# Redesigning a minibinder for a bacterial thioesterase

The target is a bacterial thioesterase.

Target sequence: MSQTFSTPIELRFSDLDLYGHVNSVVYFTYLETARVKLFQDFFHDMTARNIFTLVVRAECDYKLPILFGDSLIVSVNIGRIGTSSFDLDYRLHDGSEKTYATARTTMVCFDNVRKTTIPVPNSITTMA

Starting binder: MEDYEKITLELKRVSPNRLTVTLSAETDDGTDELEEEASLEEMEQNFIEQLRLLLRRFYERLQQ

The two are predicted to dock like this:
Amino acid sequence: MSQTFSTPIELRFSDLDLYGHVNSVVYFTYLETARVKLFQDFFHDMTARNIFTLVVRAECDYKLPILFGDSLIVSVNIGRIGTSSFDLDYRLHDGSEKTYATARTTMVCFDNVRKTTIPVPNSITTMA
Amino acid sequence: MEDYEKITLELKRVSPNRLTVTLSAETDDGTDELEEEASLEEMEQNFIEQLRLLLRRFYERLQQ
């Protein structure tokens, strides 16, 4: 079964639109914050080896608005693993069954020196 | 207020350093798309800012 990694996300007043709802674009910043925080050691190790993971697709399915004062947790798991790509699956929620959104980013493993894709490292499979 | 049901950003490589960026937004009324060209460097360094700019232009188009 895939491992799920979770982190609380601090809402900022500047995240809100005039109606007190988190702006749709800001949800994508929450995904980025969560993946960097939860997989920091992995990304750091890859970068040291000149292997970058690039976001080539990002999608967010909006279910409920996030309001100021709401609790926000982002849970992330590794989903599909292809030859040179893998998915991160996200759930934005309040720590219970209230789901604000689900999302997915598709990441490609890339040799930054040769400017070409490479196979998904085994460390990704280990964290799945 | 924005009533998006789903937003998708997709990057497609057209040359070693150039990308096509497609933004699509789904609402009750259907799906709208915007396609732009960007450099790999810009997307690596400023993914969220580039997304914000694309969504702003997309939103402005929908309002006319």

Every structure here, and every gain, loss or tie, is a computational estimate rather than a measurement.

## 1. Lysine 6 to glutamate

Does changing binder lysine 6 to glutamate make a stronger or weaker binder? Far weaker, by prediction. Lys6, in the binder's first strand, lies against target Glu59 and Asp61 and forms a salt bridge with Glu59. The mutant cannot be placed reliably on the target, probably because its new negative charge faces an acidic patch. Lysine stays.

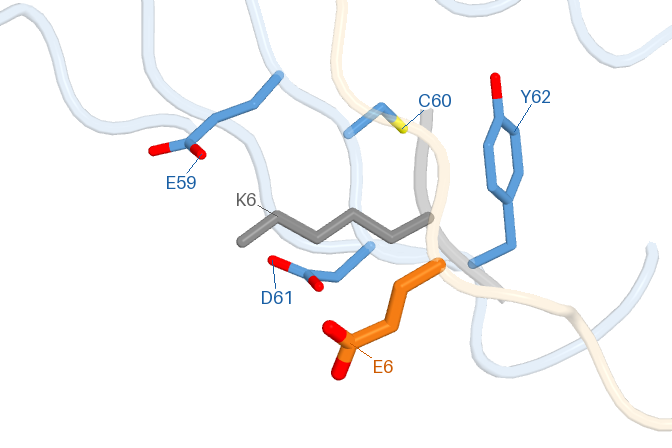
Lysine 6 (gray) to glutamate (orange), overlaid on the earlier pose, with target Glu59, Cys60, Asp61 and Tyr62 (blue). The close-ups each come from a single predicted structure, whose polar contacts are dashed; the description keeps to bonds found in a majority of the models.

## 2. Leucine 53 to glutamate

Would the binder lose its grip with leucine 53 changed to glutamate? No, its predicted grip is about the same. Neither side chain keeps contact with the target from this spot on the second helix, which may explain the tolerance. The starting design stands.

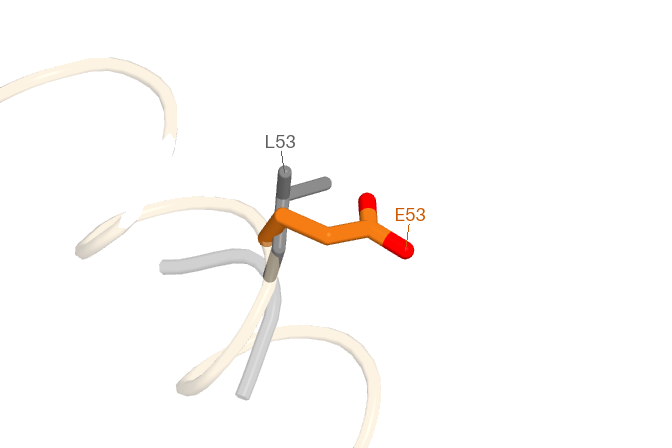
Leucine 53 to glutamate, with the old binder overlaid on the new pose and no target residue nearby.

## 3. Isoleucine 48 to arginine

Does changing binder isoleucine 48 to arginine reduce affinity? No, computed affinity seems steady. Ile48, on the second helix, rests against target Glu32. Arginine only grazes that residue and forms no salt bridge despite the opposite charge. It is not kept.

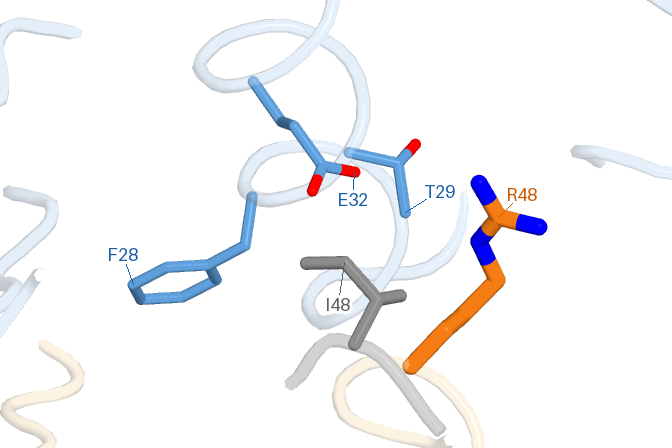
Isoleucine 48 to arginine, beside target Phe28, Thr29 and Glu32.

## 4. Isoleucine 7 to phenylalanine

Would binding suffer if binder isoleucine 7 became phenylalanine? Yes, it is predicted to. Ile7, in the first strand, nestles against target Phe28 and Tyr62 while its backbone hydrogen-bonds to that of target Cys60. The mutant's placement is uncertain; perhaps the rigid ring is too bulky here. Isoleucine remains.

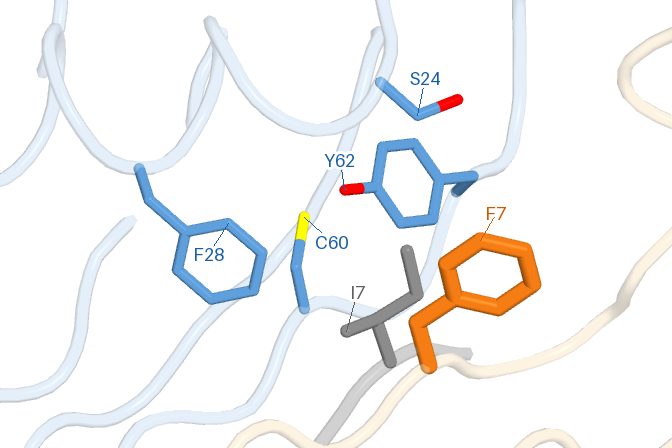
Isoleucine 7 to phenylalanine, among target Ser24, Phe28, Cys60 and Tyr62.

## 5. Isoleucine 7 to lysine, arginine 13 to proline

Is changing binder isoleucine 7 to lysine and arginine 13 to proline bad news? Yes, very bad for predicted binding, and both are dropped. Arg13, further along the first strand, normally touches target Phe110 and hydrogen-bonds to the backbone of target Lys115. The mutant has no dependable pose. Lysine may bury a charge among aromatic rings, and proline may distort the strand, but their effects cannot be separated.

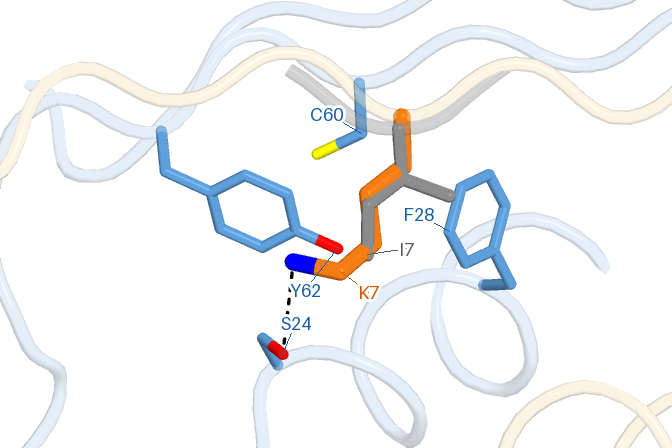
Isoleucine 7 to lysine, among target Ser24, Phe28, Cys60 and Tyr62.

## 6. Tyrosine 4 to isoleucine

Is the binder stronger or weaker with tyrosine 4 changed to isoleucine? Stronger, the prediction says. In the loop before the first strand, tyrosine only brushes target Ser24 and Tyr62, whereas isoleucine settles against Tyr62, a closer nonpolar fit that may explain the gain. Binder Lys6 adds a salt bridge to target Asp61, while binder Met1 eases off target Tyr19. This becomes the best design so far.

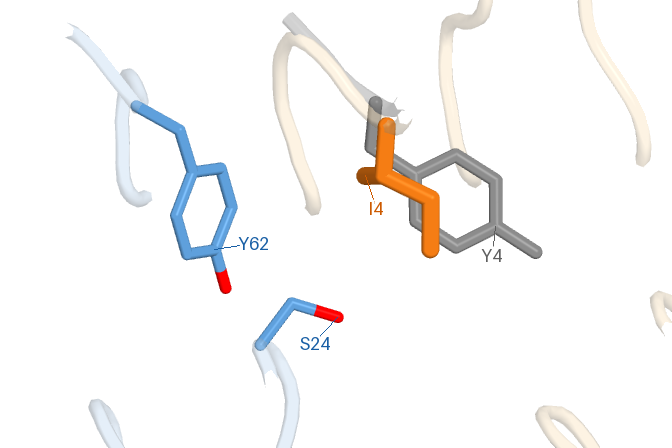
Tyrosine 4 to isoleucine, near target Ser24 and Tyr62.

## 7. Glutamate 5 to leucine

Does changing binder glutamate 5 to leucine loosen its grip? No, the modelled grip is comparable. This first-strand position hydrogen-bonds to target Tyr62 backbone to backbone, which either residue can do. Binder Arg13 loses its hydrogen bond to target Lys115 at no evident cost. Leucine is not adopted.

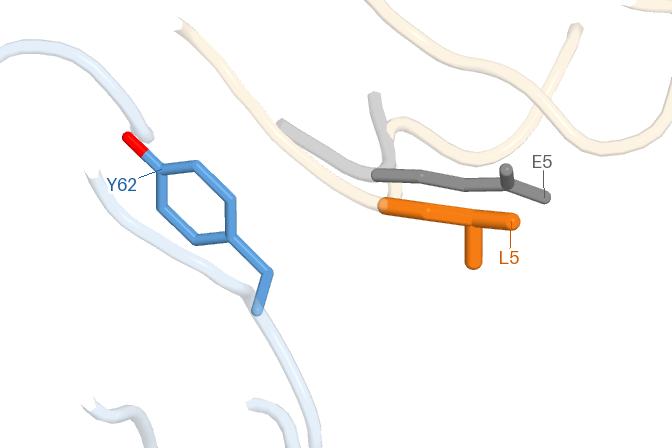
Glutamate 5 to leucine, beside target Tyr62.

## 8. Isoleucine 4 to phenylalanine

Does affinity fall when binder isoleucine 4 becomes phenylalanine? No, predicted affinity holds. The ring also leans on target Tyr62, and binder Phe47 picks up target Ala58. Since a ring is tolerated in this loop, the original tyrosine's drawback may be its hydroxyl group. Ile4 stays.

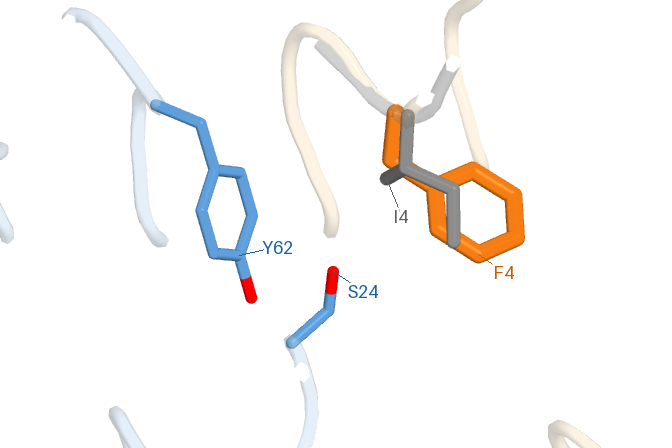
Isoleucine 4 to phenylalanine, near target Ser24 and Tyr62.

## 9. Leucine 9 to phenylalanine, leucine 19 to valine, glutamate 44 to arginine

Would binding suffer on changing binder leucine 9 to phenylalanine, leucine 19 to valine and glutamate 44 to arginine? No, it is expected to improve. In the first strand, Phe9 keeps the backbone hydrogen bond to target Ala58 and now presses against that residue too. On the first helix, Arg44 retains contact with target Phe52 and also reaches target Leu54. Position 19, in the second strand, stays out of the interface.

Elsewhere, binder Arg52 meets target Val25, and binder Lys6 loses its bridge to target Asp61. Broader coverage of nonpolar surface may be the benefit, though no single substitution can claim it. All three carry forward.

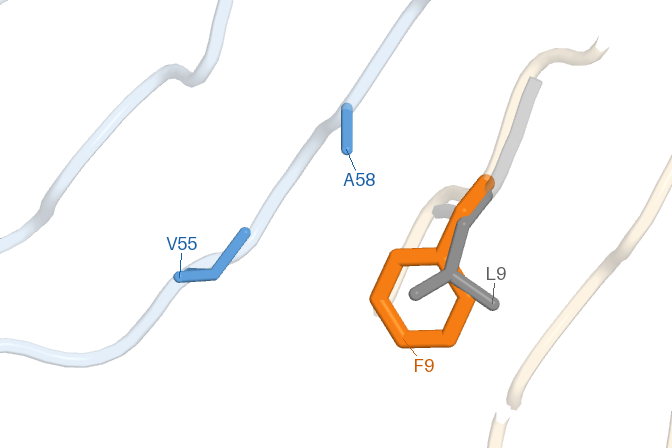
Leucine 9 to phenylalanine, beside target Val55 and Ala58.

## 10. Glutamate 5 to arginine, leucine 55 to tryptophan

Is it bad news to change binder glutamate 5 to arginine and leucine 55 to tryptophan? No, it is good news for computed binding. Arg5 preserves the backbone bond to target Tyr62, and Trp55, on the second helix, covers target Val25 as leucine does.

The contacts change elsewhere: binder Ile7 reaches target Ser24, binder Glu41 forms a salt bridge with target Lys115, and binder Arg44 trades target Leu54 for a hydrogen bond to target Asn112. Which substitution matters is unresolved, and both join the best design so far.

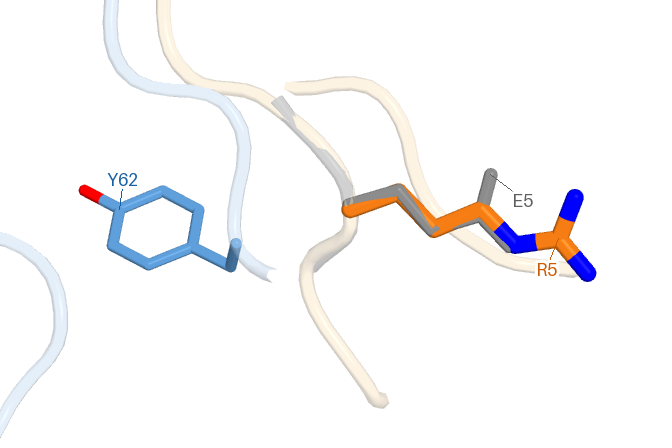
Glutamate 5 to arginine, beside target Tyr62.

## 11. Methionine 1 to serine

Would changing binder methionine 1 to serine strengthen or weaken binding? Neither, by prediction. At the chain's tip, methionine skims target Tyr19 and serine skims target Ser24, so neither seems to contribute much. Binder Arg44 shifts from target Asn112 back to Leu54. Met1 is retained.

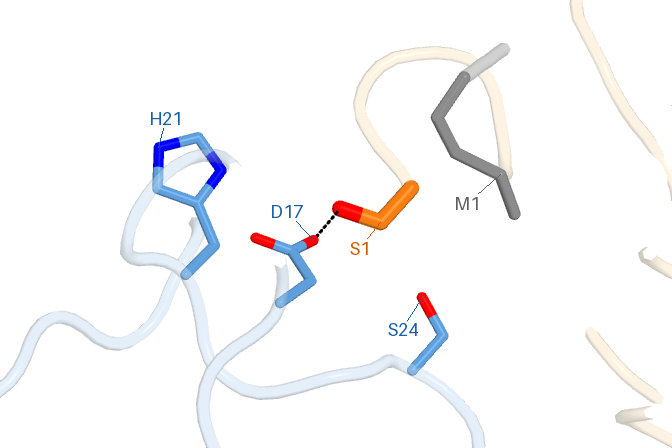
Methionine 1 to serine, with the old binder overlaid on the new pose, near target Asp17, His21 and Ser24.

## 12. Isoleucine 48 to valine

Would the binder's grip slip with isoleucine 48 changed to valine? No, its computed grip barely changes. Ile48 now touches target Phe28, Thr29 and Glu32. The shorter valine gives up Phe28, apparently a dispensable contact for this position. Ile48 stays.

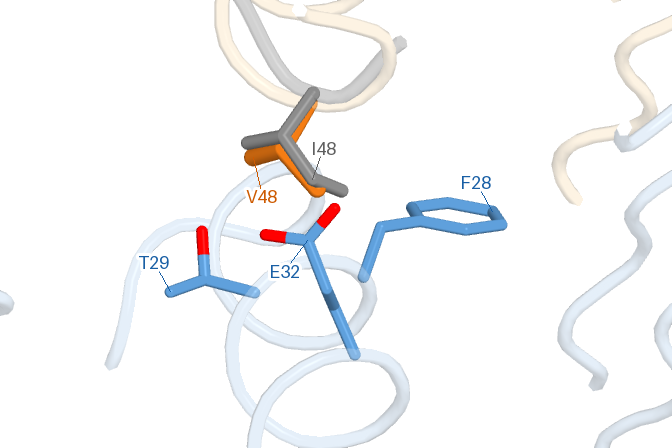
Isoleucine 48 to valine, beside target Phe28, Thr29 and Glu32.

## 13. Tryptophan 55 to tyrosine

Does changing binder tryptophan 55 to tyrosine lower affinity? No, modelled affinity seems level. Either aromatic side chain offers a nonpolar face to target Val25, although binder Ile7 loses touch with target Ser24 in the mutant. Trp55 remains.

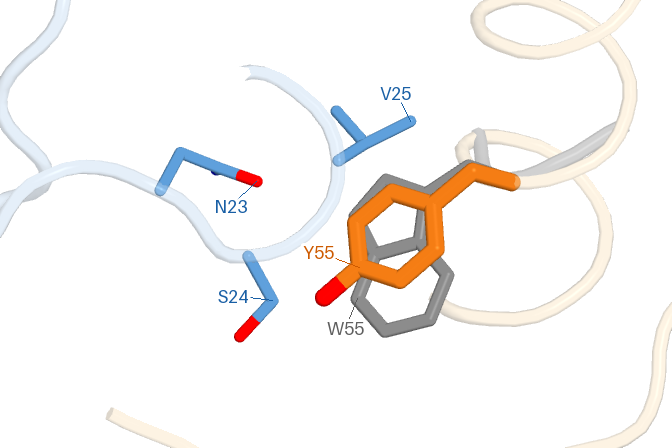
Tryptophan 55 to tyrosine, near target Asn23, Ser24 and Val25.

## 14. Methionine 43 to tryptophan

Would binding suffer if binder methionine 43 became tryptophan? No, predicted binding improves. Methionine, on the first helix, just reaches target Leu54, while tryptophan has no lasting target contact. Binder Glu10 gains close contact with target Arg57, but that hardly explains the result. The large ring may brace the binder's own fold. Trp43 is carried forward.

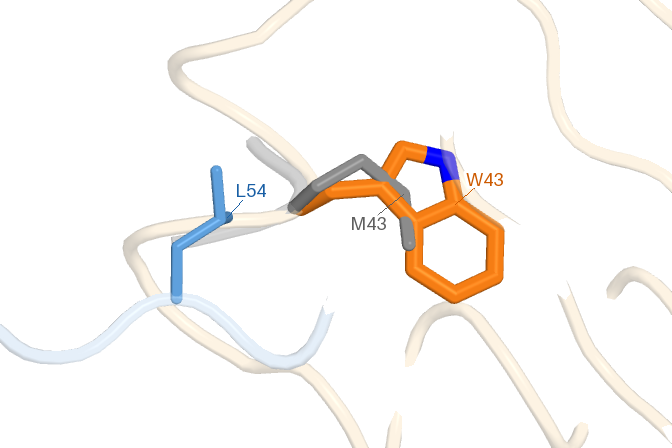
Methionine 43 to tryptophan, near target Leu54.

## 15. Tryptophan 43 to leucine

Is changing binder tryptophan 43 to leucine bad news? Yes, computed binding falls sharply. Neither residue steadily touches the target, yet binder Phe9 loses its packing against target Ala58, and binder Leu11 and Leu40 come away from target Leu54, which binder Arg44 picks up. This suggests that position 43 helps hold other side chains in place. Tryptophan stays.

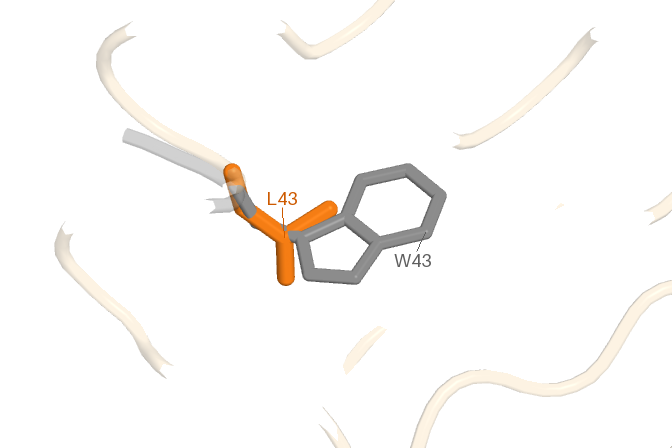
Tryptophan 43 to leucine, with no target residue close enough to show.

## 16. Threonine 8 to valine

Does changing binder threonine 8 to valine give a stronger or weaker binder? Neither; the predictions are comparable. These similarly shaped residues both lie against target Glu59 from the first strand, so threonine's hydroxyl seems unnecessary. The best design so far keeps Thr8.

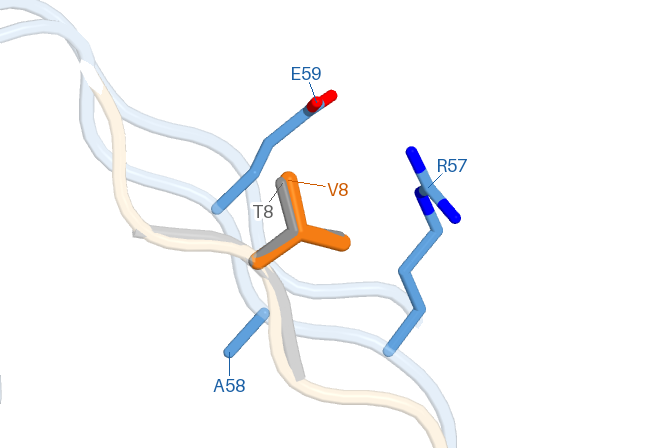
Threonine 8 to valine, beside target Arg57, Ala58 and Glu59.

## 17. Glutamate 10 to threonine

Would the binder lose grip with glutamate 10 changed to threonine? No, its grip is expected to hold. Threonine still meets target Arg57 from the first strand but cannot make glutamate's salt bridge. That bridge may be worth little, as is common where water competes for the charges. Glu10 remains.

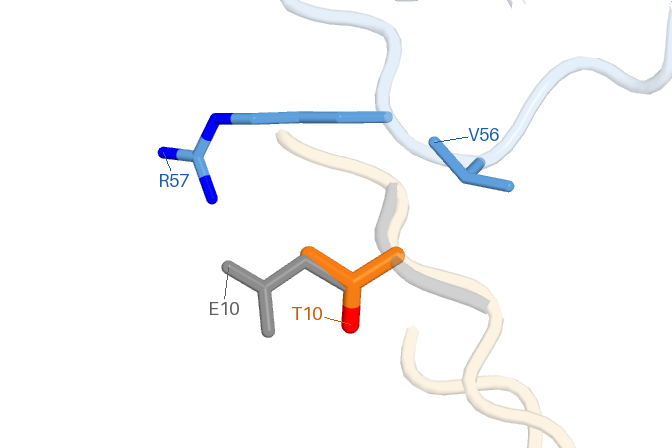
Glutamate 10 to threonine, beside target Val56 and Arg57.

## 18. Isoleucine 7 to glycine

Does changing binder isoleucine 7 to glycine reduce affinity? Yes, predicted affinity drops steeply. Glycine keeps the backbone bond to target Cys60 but has no side chain to fill the space by target Ser24, Phe28 and Tyr62.

Nearby, binder Lys6 loses a salt bridge to target Asp61, and binder Glu10 and Leu11 no longer sit snugly against target Arg57 and Leu54, respectively. A new hydrogen bond from binder Trp55 to target Ser24 does not compensate. A cavity and a floppier strand are plausible causes. Ile7 stays.

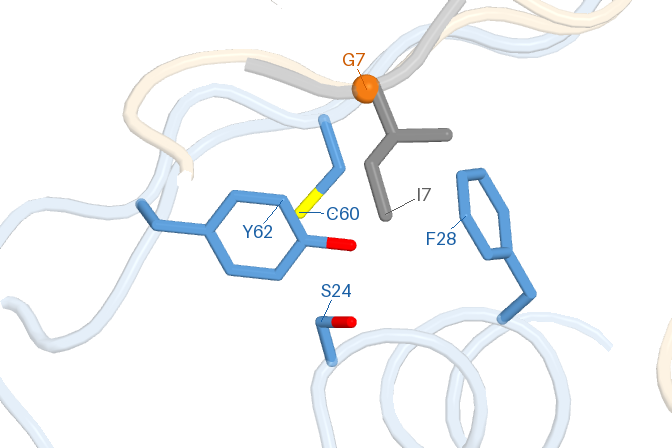
Isoleucine 7 to glycine, among target Ser24, Phe28, Cys60 and Tyr62.

## 19. Leucine 11 to alanine, phenylalanine 47 to proline

Would binding suffer on changing binder leucine 11 to alanine and phenylalanine 47 to proline? Yes, severely, by prediction. In the first strand, alanine keeps the backbone bond to target Val56 but loses leucine's side-chain contacts with target Leu54 and Val56. On the second helix, Phe47 rests on target Val55, whereas proline only grazes it and target Glu32.

Binder Arg44 leaves target Asn112 for Leu54, and binder Glu10 loosens against target Arg57. Binder Phe9 gains target Phe28 and binder Trp43 hydrogen-bonds to target Val55's backbone, without rescuing the mutant. Lost nonpolar contact, a kinked helix or both could be responsible. Neither substitution is kept.

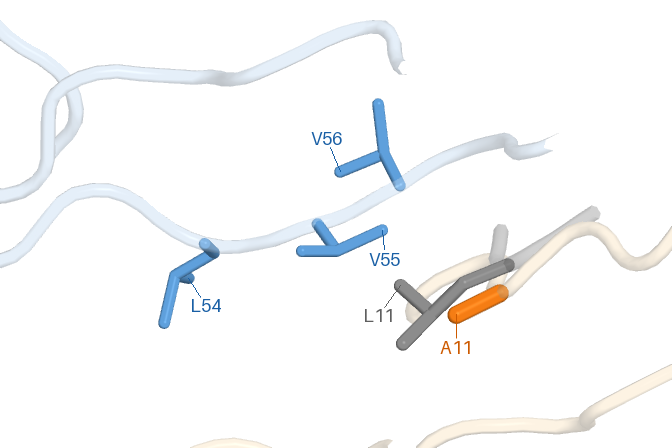
Leucine 11 to alanine, beside target Leu54, Val55 and Val56.

## What this target wants from a binder

The best design overall is mutant 14, predicted to bind far better than the start, with a confidently modelled interface. It carries Ile4, Arg5, Phe9, Val19, Trp43, Arg44 and Trp55.

Final binder: MEDIRKITFELKRVSPNRVTVTLSAETDDGTDELEEEASLEEWRQNFIEQLRLLWRRFYERLQQ

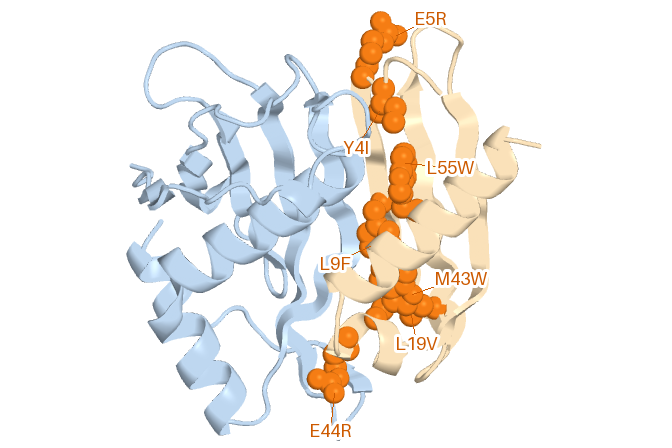
The final complex, with the target pale blue, the binder pale orange and side chains that differ from the start as orange spheres.

The predictions favor a binder strand that pairs with the target's, using the backbones of binder positions 5, 7, 9 and 11 to bond with target Tyr62, Cys60, Ala58 and Val56. Side chains matter as well. Binder position 7 does best with isoleucine, a medium-sized nonpolar residue, against target Phe28 and Tyr62. Binder position 6 favors positively charged lysine facing target Glu59 and Asp61, and position 4 favors isoleucine or phenylalanine against target Tyr62.

The favored design also covers target Leu54, Val55 and Val56 with nonpolar binder residues Phe9, Leu11, Leu40 and Phe47, target Phe52 with binder Arg44, and target Val25 with an aromatic ring at binder position 55, though their separate contributions are unknown. Tryptophan is preferred at binder position 43, possibly as internal support. Binder positions 1, 5, 8, 10, 48 and 53 tolerate the substitutions tried.

The predictions argue against a negative charge at binder position 6, phenylalanine or glycine at 7, and leucine at 43. Proline in the pairing strand or second helix also looks risky, although each appears only alongside another substitution.